Q: The target is a winged helix-turn-helix domain-containing protein from a candidate division Zixibacteria bacterium: MREKIGATAGKIWDTLNDGERVSVSRLPKMVEEKDVIVYQSLGWLAREGKVEYHRKGNGTAVSLVK

The starting binder is a nanobody, numbered sequentially along its chain: QVQLVESGGGLVQAGDSLRLSCAASGLTFSPYIMGWFRQAPGREREFVASIDDEDDPSYGTDSVKGRFAISRDNAKNTMYLQMNSLKPEDTAVYYCAAREIGRYSSGYKYWGQGTQVTVSS

A model of the two together, with the target as the first chain:
Amino acid sequence: MREKIGATAGKIWDTLNDGERVSVSRLPKMVEEKDVIVYQSLGWLAREGKVEYHRKGNGTAVSLVK
Amino acid sequence: QVQLVESGGGLVQAGDSLRLSCAASGLTFSPYIMGWFRQAPGREREFVASIDDEDDPSYGTDSVKGRFAISRDNAKNTMYLQMNSLKPEDTAVYYCAAREIGRYSSGYKYWGQGTQVTVSS
């Protein structure tokens, strides 16, 4: 579990590296991982101050903190 | 293999609108995320907007959101960026780009040559 969360956090980082604001709901498909693992990995990145969230209609988008 | 070609750039005045097009060959848009990036002289390339394989758009800064609208026509393998209420700070070379879903190490793999947008006051 912990190792999978770390690996998935790396994939999320790569997905966001071009500066794209990506819908949180799309991340599981983009990194090819289960929703629960992606959200845990995103939480880890957020706790470390690595991502920021943006309101997007009825949902949320995420990007890397510069 | 994959080729992306931008068009629709030009010189306009502040407050004007432009519509950029990106025509693709060698891929179908369906399994790709398509994006627009821009780069002004002396600045880093900046994310403008993207649209995924389910036609869900995402926009970069709040200053772009509400003024720009991305769309795509999968039947024509063409993506568009409608740019309204243009400002001088929108002056840049605009690049069309594509990425595969699940390609985490490379980000956007395919890039066009760019089209110049210049907004005068």

Where do they meet?

A: The site includes the target's Asp18 to Ser23 loop, helical residues Arg26, Lys29 and Met30, and strand residue Lys56. All structures and outcomes here are computed, without experimental confirmation. Each trial is compared with the reference, the best design so far, initially the starting nanobody.

Q: Is complex formation favoured or disfavoured by S50R+Y59F+Y108D?

A: Disfavoured, in the prediction. Binder Ser50 in CDR2 and Tyr108 in CDR3 originally hydrogen-bond to target Glu20, while binder Tyr59 grazes target Arg21. The variant has no reliable pose, but aspartate at 108 may repel the acidic loop.

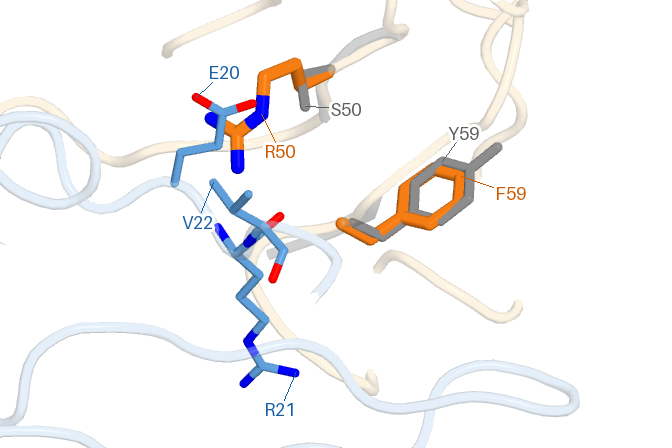
S50R+Y59F overlaid on the reference pose, with old side chains gray, new ones orange, and target Glu20, Arg21 and Val22 blue. The close-ups each come from a single predicted structure, whose polar contacts are dashed; the text follows the consensus of the predictions, so the two can differ.

Q: Does S50V+D53H+Y108R make this a weaker binder?

A: Yes, predicted weaker, with an uncertain pose. Valine cannot keep the serine's hydrogen bond, and histidine probably forfeits binder Asp53's salt bridges to target Arg26 and Lys29.

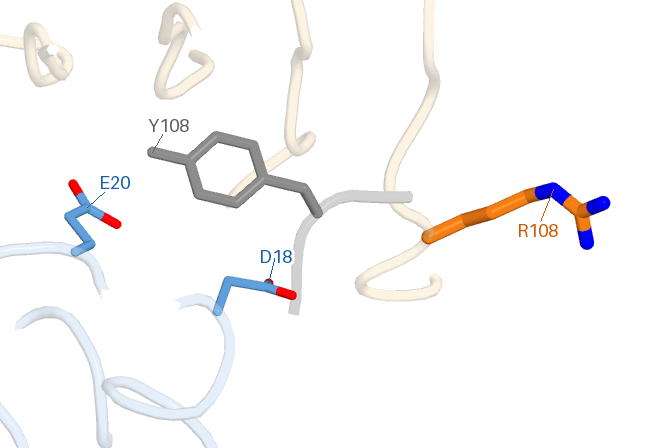
Y108R overlaid on the reference pose, beside target Asp18 and Glu20.

Q: Is S50P+D52T+R103N likely to harm binding?

A: Yes, it is predicted harmful, and the new contacts are unclear. Binder Arg103 only brushes target Met30, so likelier costs are proline's backbone constraint and losing binder Asp52's salt bridge to target Arg26.

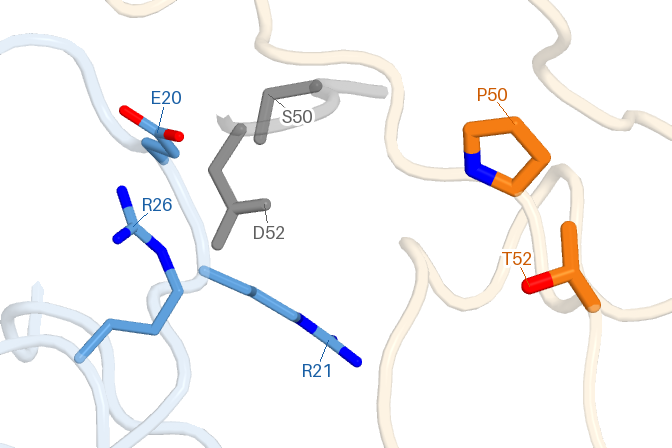
S50P+D52T on the reference pose, near target Glu20, Arg21 and Arg26.

Q: Does R99H+G102F favour or disfavour the complex?

A: The prediction disfavours it. Binder Arg99 in CDR3 pairs with target Glu20, hydrogen-bonds to the target's Thr15 backbone and rests against its Met30. Shorter, mostly neutral histidine probably cannot do the same, and phenylalanine at 102 may crowd the site, though no dependable pose emerges.

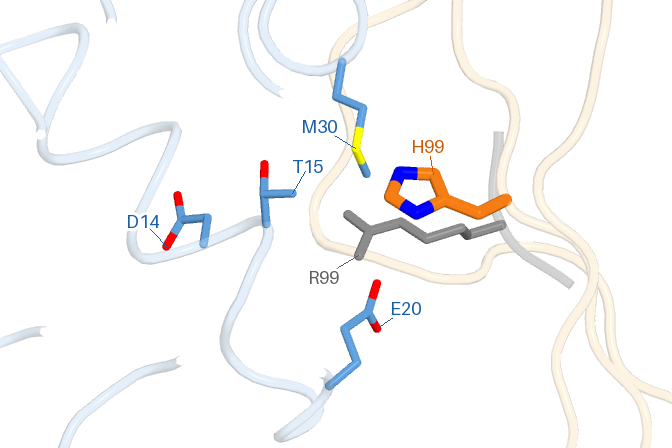
R99H with target Thr15, Glu20 and Met30.

Q: Does I33L+Y104F weaken binding?

A: Yes, binding is predicted weaker. In the reference, binder Ile33 in CDR1 lies against target Met30, and binder Tyr104 against target Lys11. With the variant's placement uncertain, contacts do not explain why such conservative replacements hurt.

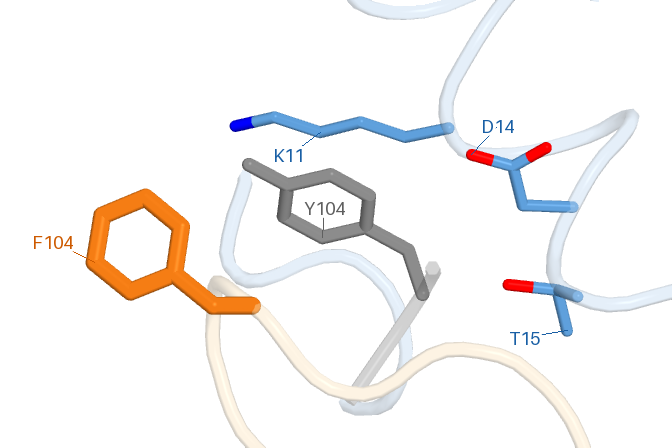
Y104F on the reference pose, near target Lys11, Asp14 and Thr15.

Q: Is S30G+S105G likely to be harmful?

A: No, it is predicted roughly neutral, although the pose is doubtful. Neither binder serine, in CDR1 or CDR3, contacts the target consistently, so there may be little to lose. The reference stays.

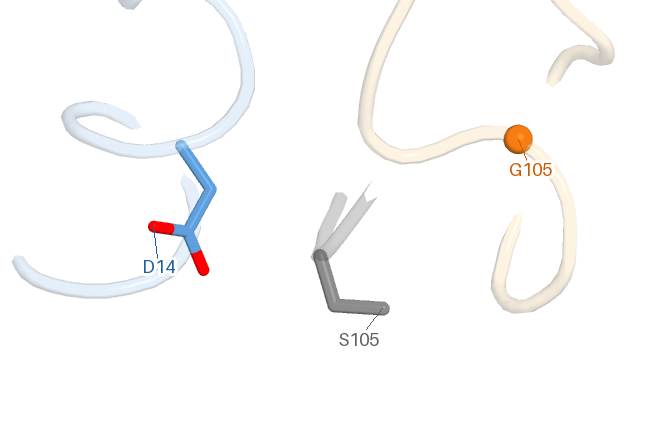
S105G on the reference pose, with target Asp14.

Q: Is complex formation favoured or disfavoured by I33V+R99L?

A: Disfavoured, as modelled, with no trustworthy placement. Leucine cannot form the arginine's salt bridge to target Glu20, and valine offers less reach toward target Met30. Either could contribute.

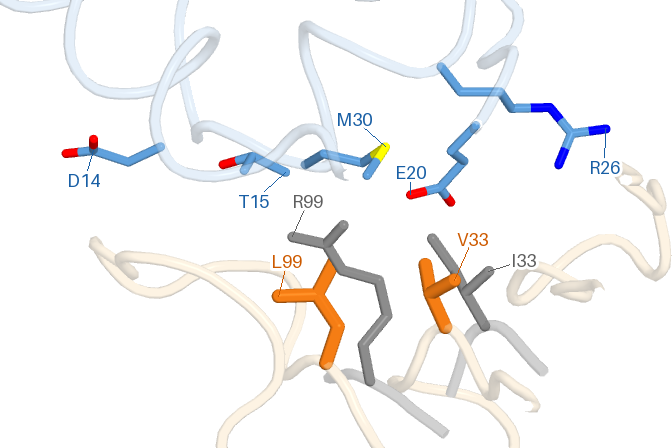
I33V+R99L with target Thr15, Glu20 and Met30.

Q: Does E54R+D56H+Y59F make the nanobody a weaker binder?

A: Yes, predicted weaker. Binder Asp56 originally pairs with target Lys56, while binder Glu54 has no stable partner. The new pose is unresolved, but a less acidic CDR2 plausibly suits this basic patch poorly.

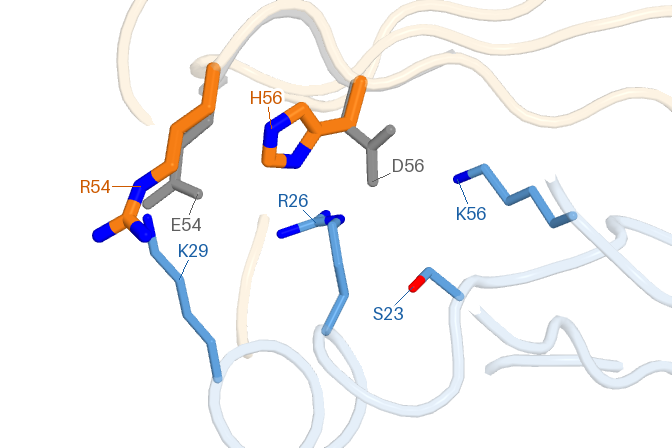
E54R+D56H on the reference pose, near target Arg26, Lys29 and Lys56.

Q: Is I33V+P57R likely to hurt binding?

A: Yes, harm is predicted. Binder Pro57 hydrogen-bonds through its backbone to target Lys56. Arginine might repel that lysine, and valine might loosen packing on target Met30, but the variant's geometry is too uncertain to tell.

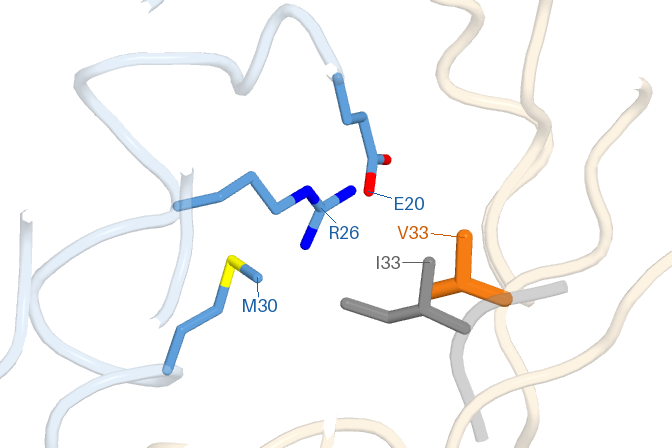
I33V with target Glu20, Arg26 and Met30.

Q: Is the complex favoured or disfavoured by G102P+G107I?

A: Disfavoured in the prediction, with no settled pose. Binder Gly102 skims target Lys29, Met30 and Glu32, and binder Gly107 skims target Asp18. CDR3 may need their small size or backbone freedom.

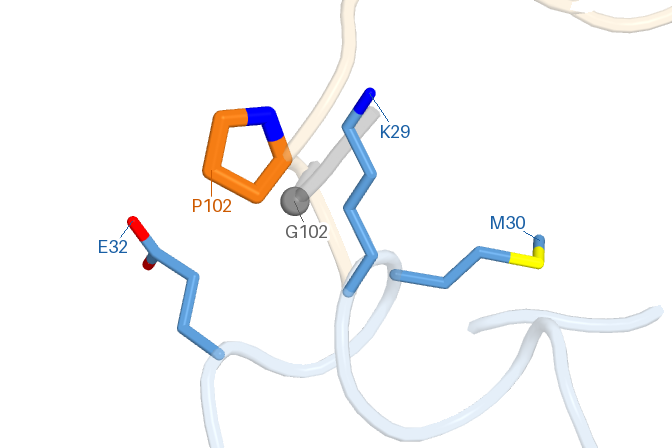
G102P with target Lys29, Met30 and Glu32.

Q: Does S58L+R99S weaken binding?

A: Yes, computed binding is weaker. This trial removes both binder Ser58's hydroxyl, which bonds to the target's Arg21 backbone, and the charge facing target Glu20. Both losses may matter, though the new contacts cannot be established.

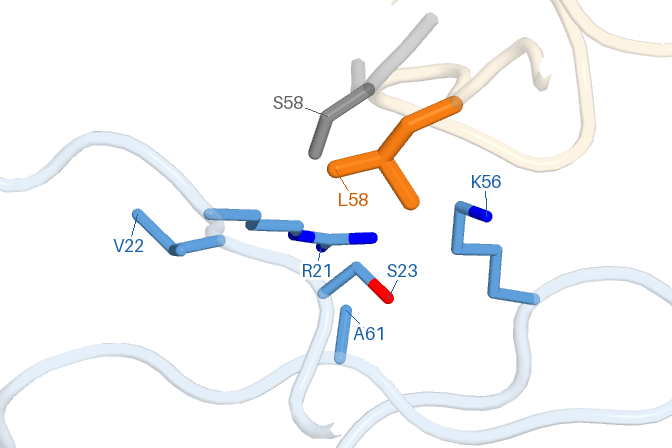
S58L with target Arg21, Ser23 and Lys56.

Q: Is I33T+S105G likely to be harmful?

A: No, it is predicted about neutral, so the reference stands. The pose is unreliable, but the result hints that binder Ile33's hydrophobic contact with target Met30 is dispensable.

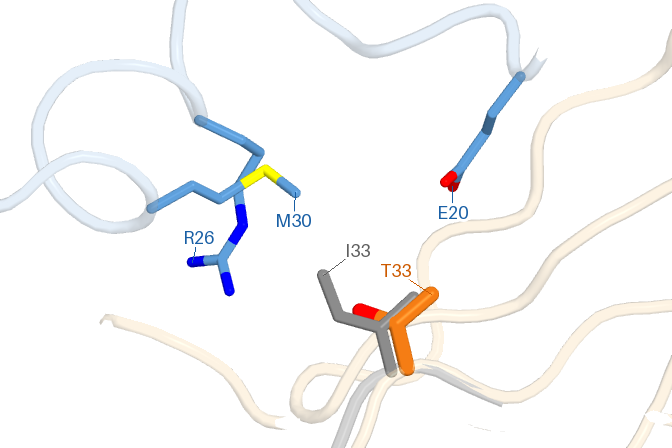
I33T with target Glu20, Arg26 and Met30.

Q: Does R99W+G102L favour or disfavour complex formation?

A: It is predicted to disfavour it, and the nanobody's placement is unclear. Tryptophan brings bulk without a charge for target Glu20, while leucine may crowd the space near target Met30.

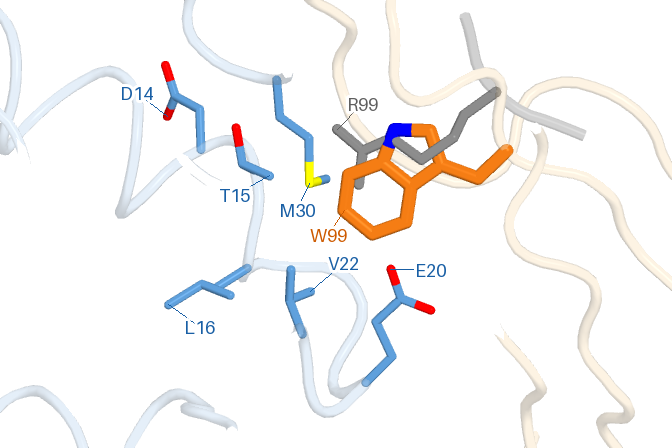
R99W with target Thr15, Glu20 and Met30.

Q: Does S50N+S105G make this a weaker binder?

A: No, a stronger one in the prediction, and it becomes the reference. Binder Asn50 keeps the hydrogen bond to target Glu20 and adds one to the target's Arg21 backbone, as suits an amide that can both donate and accept. Binder position 105 still lacks steady contact, making Asn50 the likelier contributor, though it is not tested alone.

Nearby, binder Asp56 gains a hydrogen bond to target Ser23. Binder Ser58 trades its bond to target Arg21 for packing there and a bond to target Lys56, while binder Asp52 loses its salt bridge.

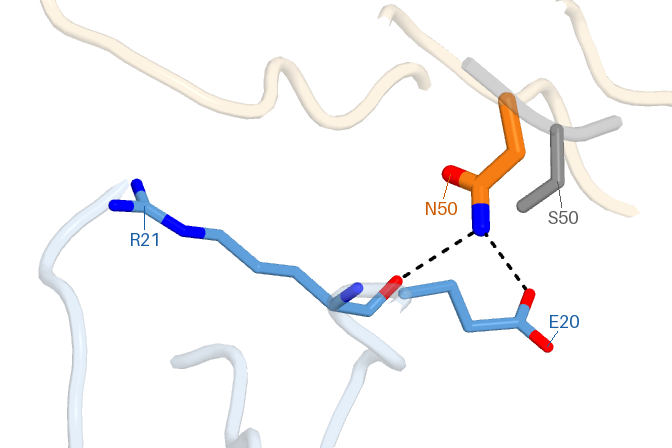
S50N with target Glu20 and Arg21.

Q: Is N50S+Y108R likely to harm binding?

A: No, it is predicted roughly neutral, and neither replacement is kept. Binder Ser50 lacks the asparagine's hydrogen bonds, and binder Arg108 gives up the tyrosine's hold on target Asp18 and Glu20. Other shifts may compensate: binder Phe37 meets target Glu20, and binder Asp52 pairs with target Arg26 again.

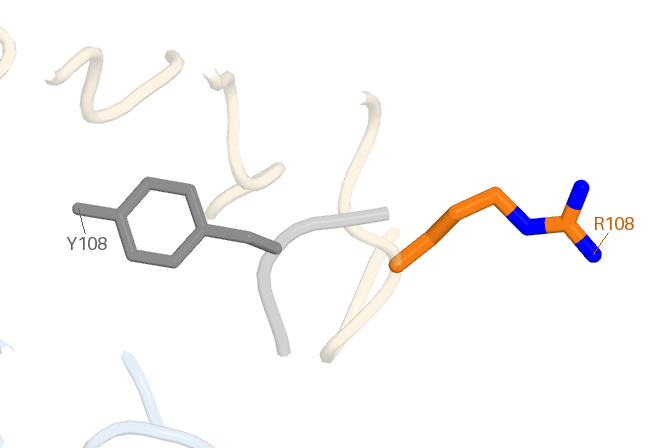
Y108R, with the old binder overlaid on the new pose and no target residue close enough to draw.

Q: Is complex formation favoured or disfavoured by D52Y+G107Y+Y108N?

A: Disfavoured, as computed, without a convincing pose. Binder Asp52 and Gly107 touch the target only lightly, and tyrosines may not fit there. Asparagine at 108 also removes the ring lying against target Asp18 and Glu20.

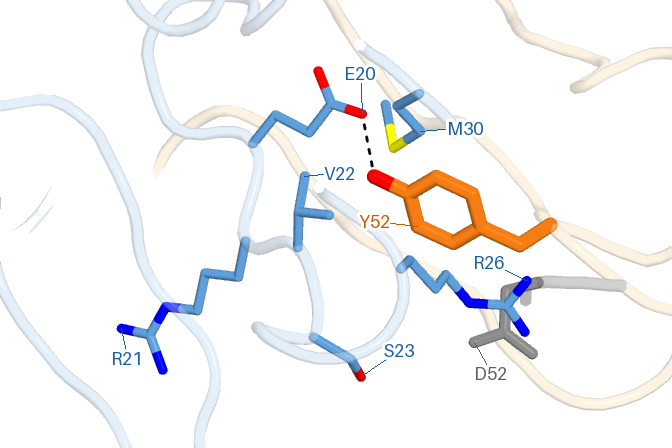
D52Y with target Ser23, Arg26 and Met30.

Q: Does P57T+S58N weaken binding?

A: No, predicted binding is stronger, and both replacements enter the reference. Binder Thr57 keeps the backbone bond to target Lys56. Binder Asn58 retains the serine's contacts and also bonds to the target's Arg21 backbone, while binder Asp52 regains its salt bridge to target Arg26. The longer amide may span loop and strand better, though removing proline could also help.

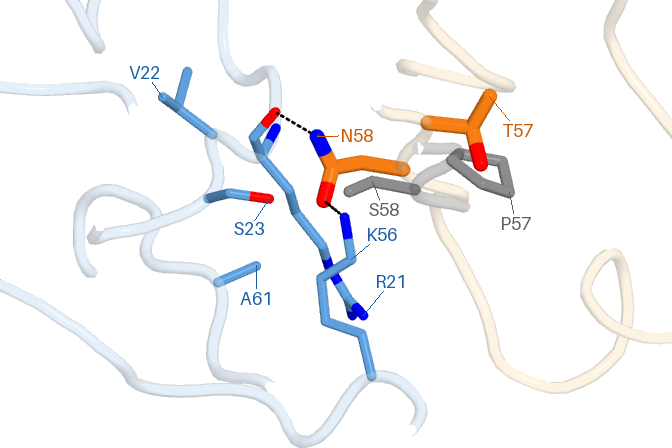
P57T+S58N with target Arg21, Ser23 and Lys56.

Q: Is F29D+I33S+Y108F likely to be harmful?

A: No, it is predicted beneficial and becomes the reference. Binder Phe108 keeps the packing and the backbone bond to target Asp18, losing the hydroxyl's bond to target Glu20. Binder position 33 lets go of target Met30, and position 29 has no lasting contact before or after. Meanwhile, binder Glu54 gains a salt bridge to target Lys29, and binder Asp56 settles against target Arg26. CDR2 may therefore sit better, but no single replacement can take the credit.

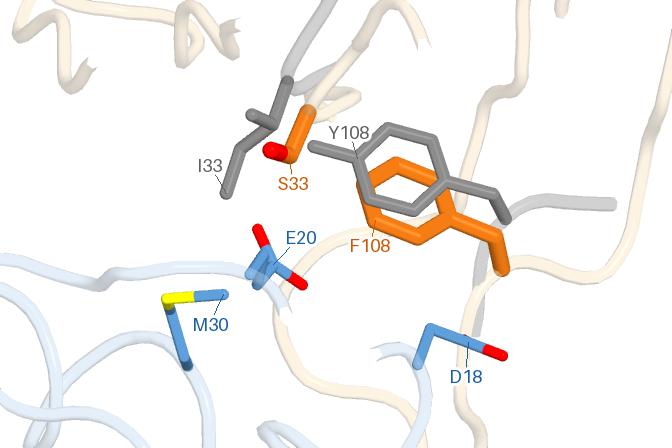
I33S+Y108F with target Asp18, Glu20 and Met30.

Q: Is the complex favoured or disfavoured by T57V+F108L?

A: Favoured in the prediction, so both are carried forward. Binder Val57 and Leu108 preserve the backbone bonds to target Lys56 and Asp18, respectively, and leucine still packs against the acidic loop. Binder framework residue Phe37 now reaches target Glu20, while binder Arg99 leaves target Met30. Leucine may allow a closer fit, but these similar contacts explain little of the gain.

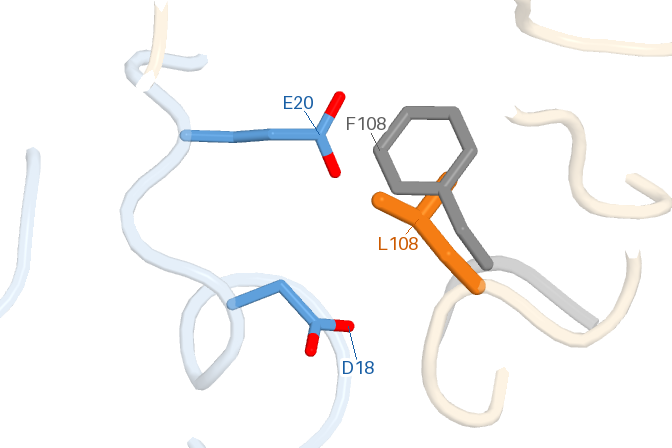
F108L with target Asp18 and Glu20.

Q: Which design is best overall?

A: The one carrying F29D+I33S+S50N+P57V+S58N+S105G+Y108L, which has a confidently modelled interface and is predicted to bind far better than the start: QVQLVESGGGLVQAGDSLRLSCAASGLTDSPYSMGWFRQAPGREREFVANIDDEDDVNYGTDSVKGRFAISRDNAKNTMYLQMNSLKPEDTAVYYCAAREIGRYGSGLKYWGQGTQVTVSS

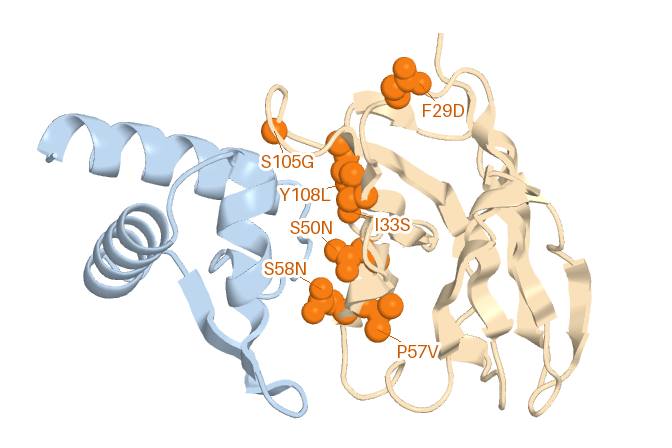
The final complex, with the target pale blue, the binder pale orange and side chains that differ from the start as orange spheres.

Q: What does this target want from a binder?

A: The predictions favour an acidic CDR2, with binder Asp52, Asp53, Glu54 and Asp56 facing target Arg26, Lys29 and Lys56. They also favour asparagines at binder positions 50 and 58, both bonding to the target's Arg21 backbone, and binder Arg99 paired with target Glu20.

Binder Phe37, Phe47 and Leu108 supply nonpolar packing along the target's Asp18 to Arg21 stretch, and binder Ile101 covers target Lys29 and Met30. Binder positions 57 and 108 hydrogen-bond through their backbones, so valine and leucine serve there, while position 33 can be small and polar.

The predictions argue against replacing binder Arg99, stripping acids from CDR2 or enlarging binder Gly102 and Gly107. Every trial combines replacements, so these cautions about individual positions remain inferences.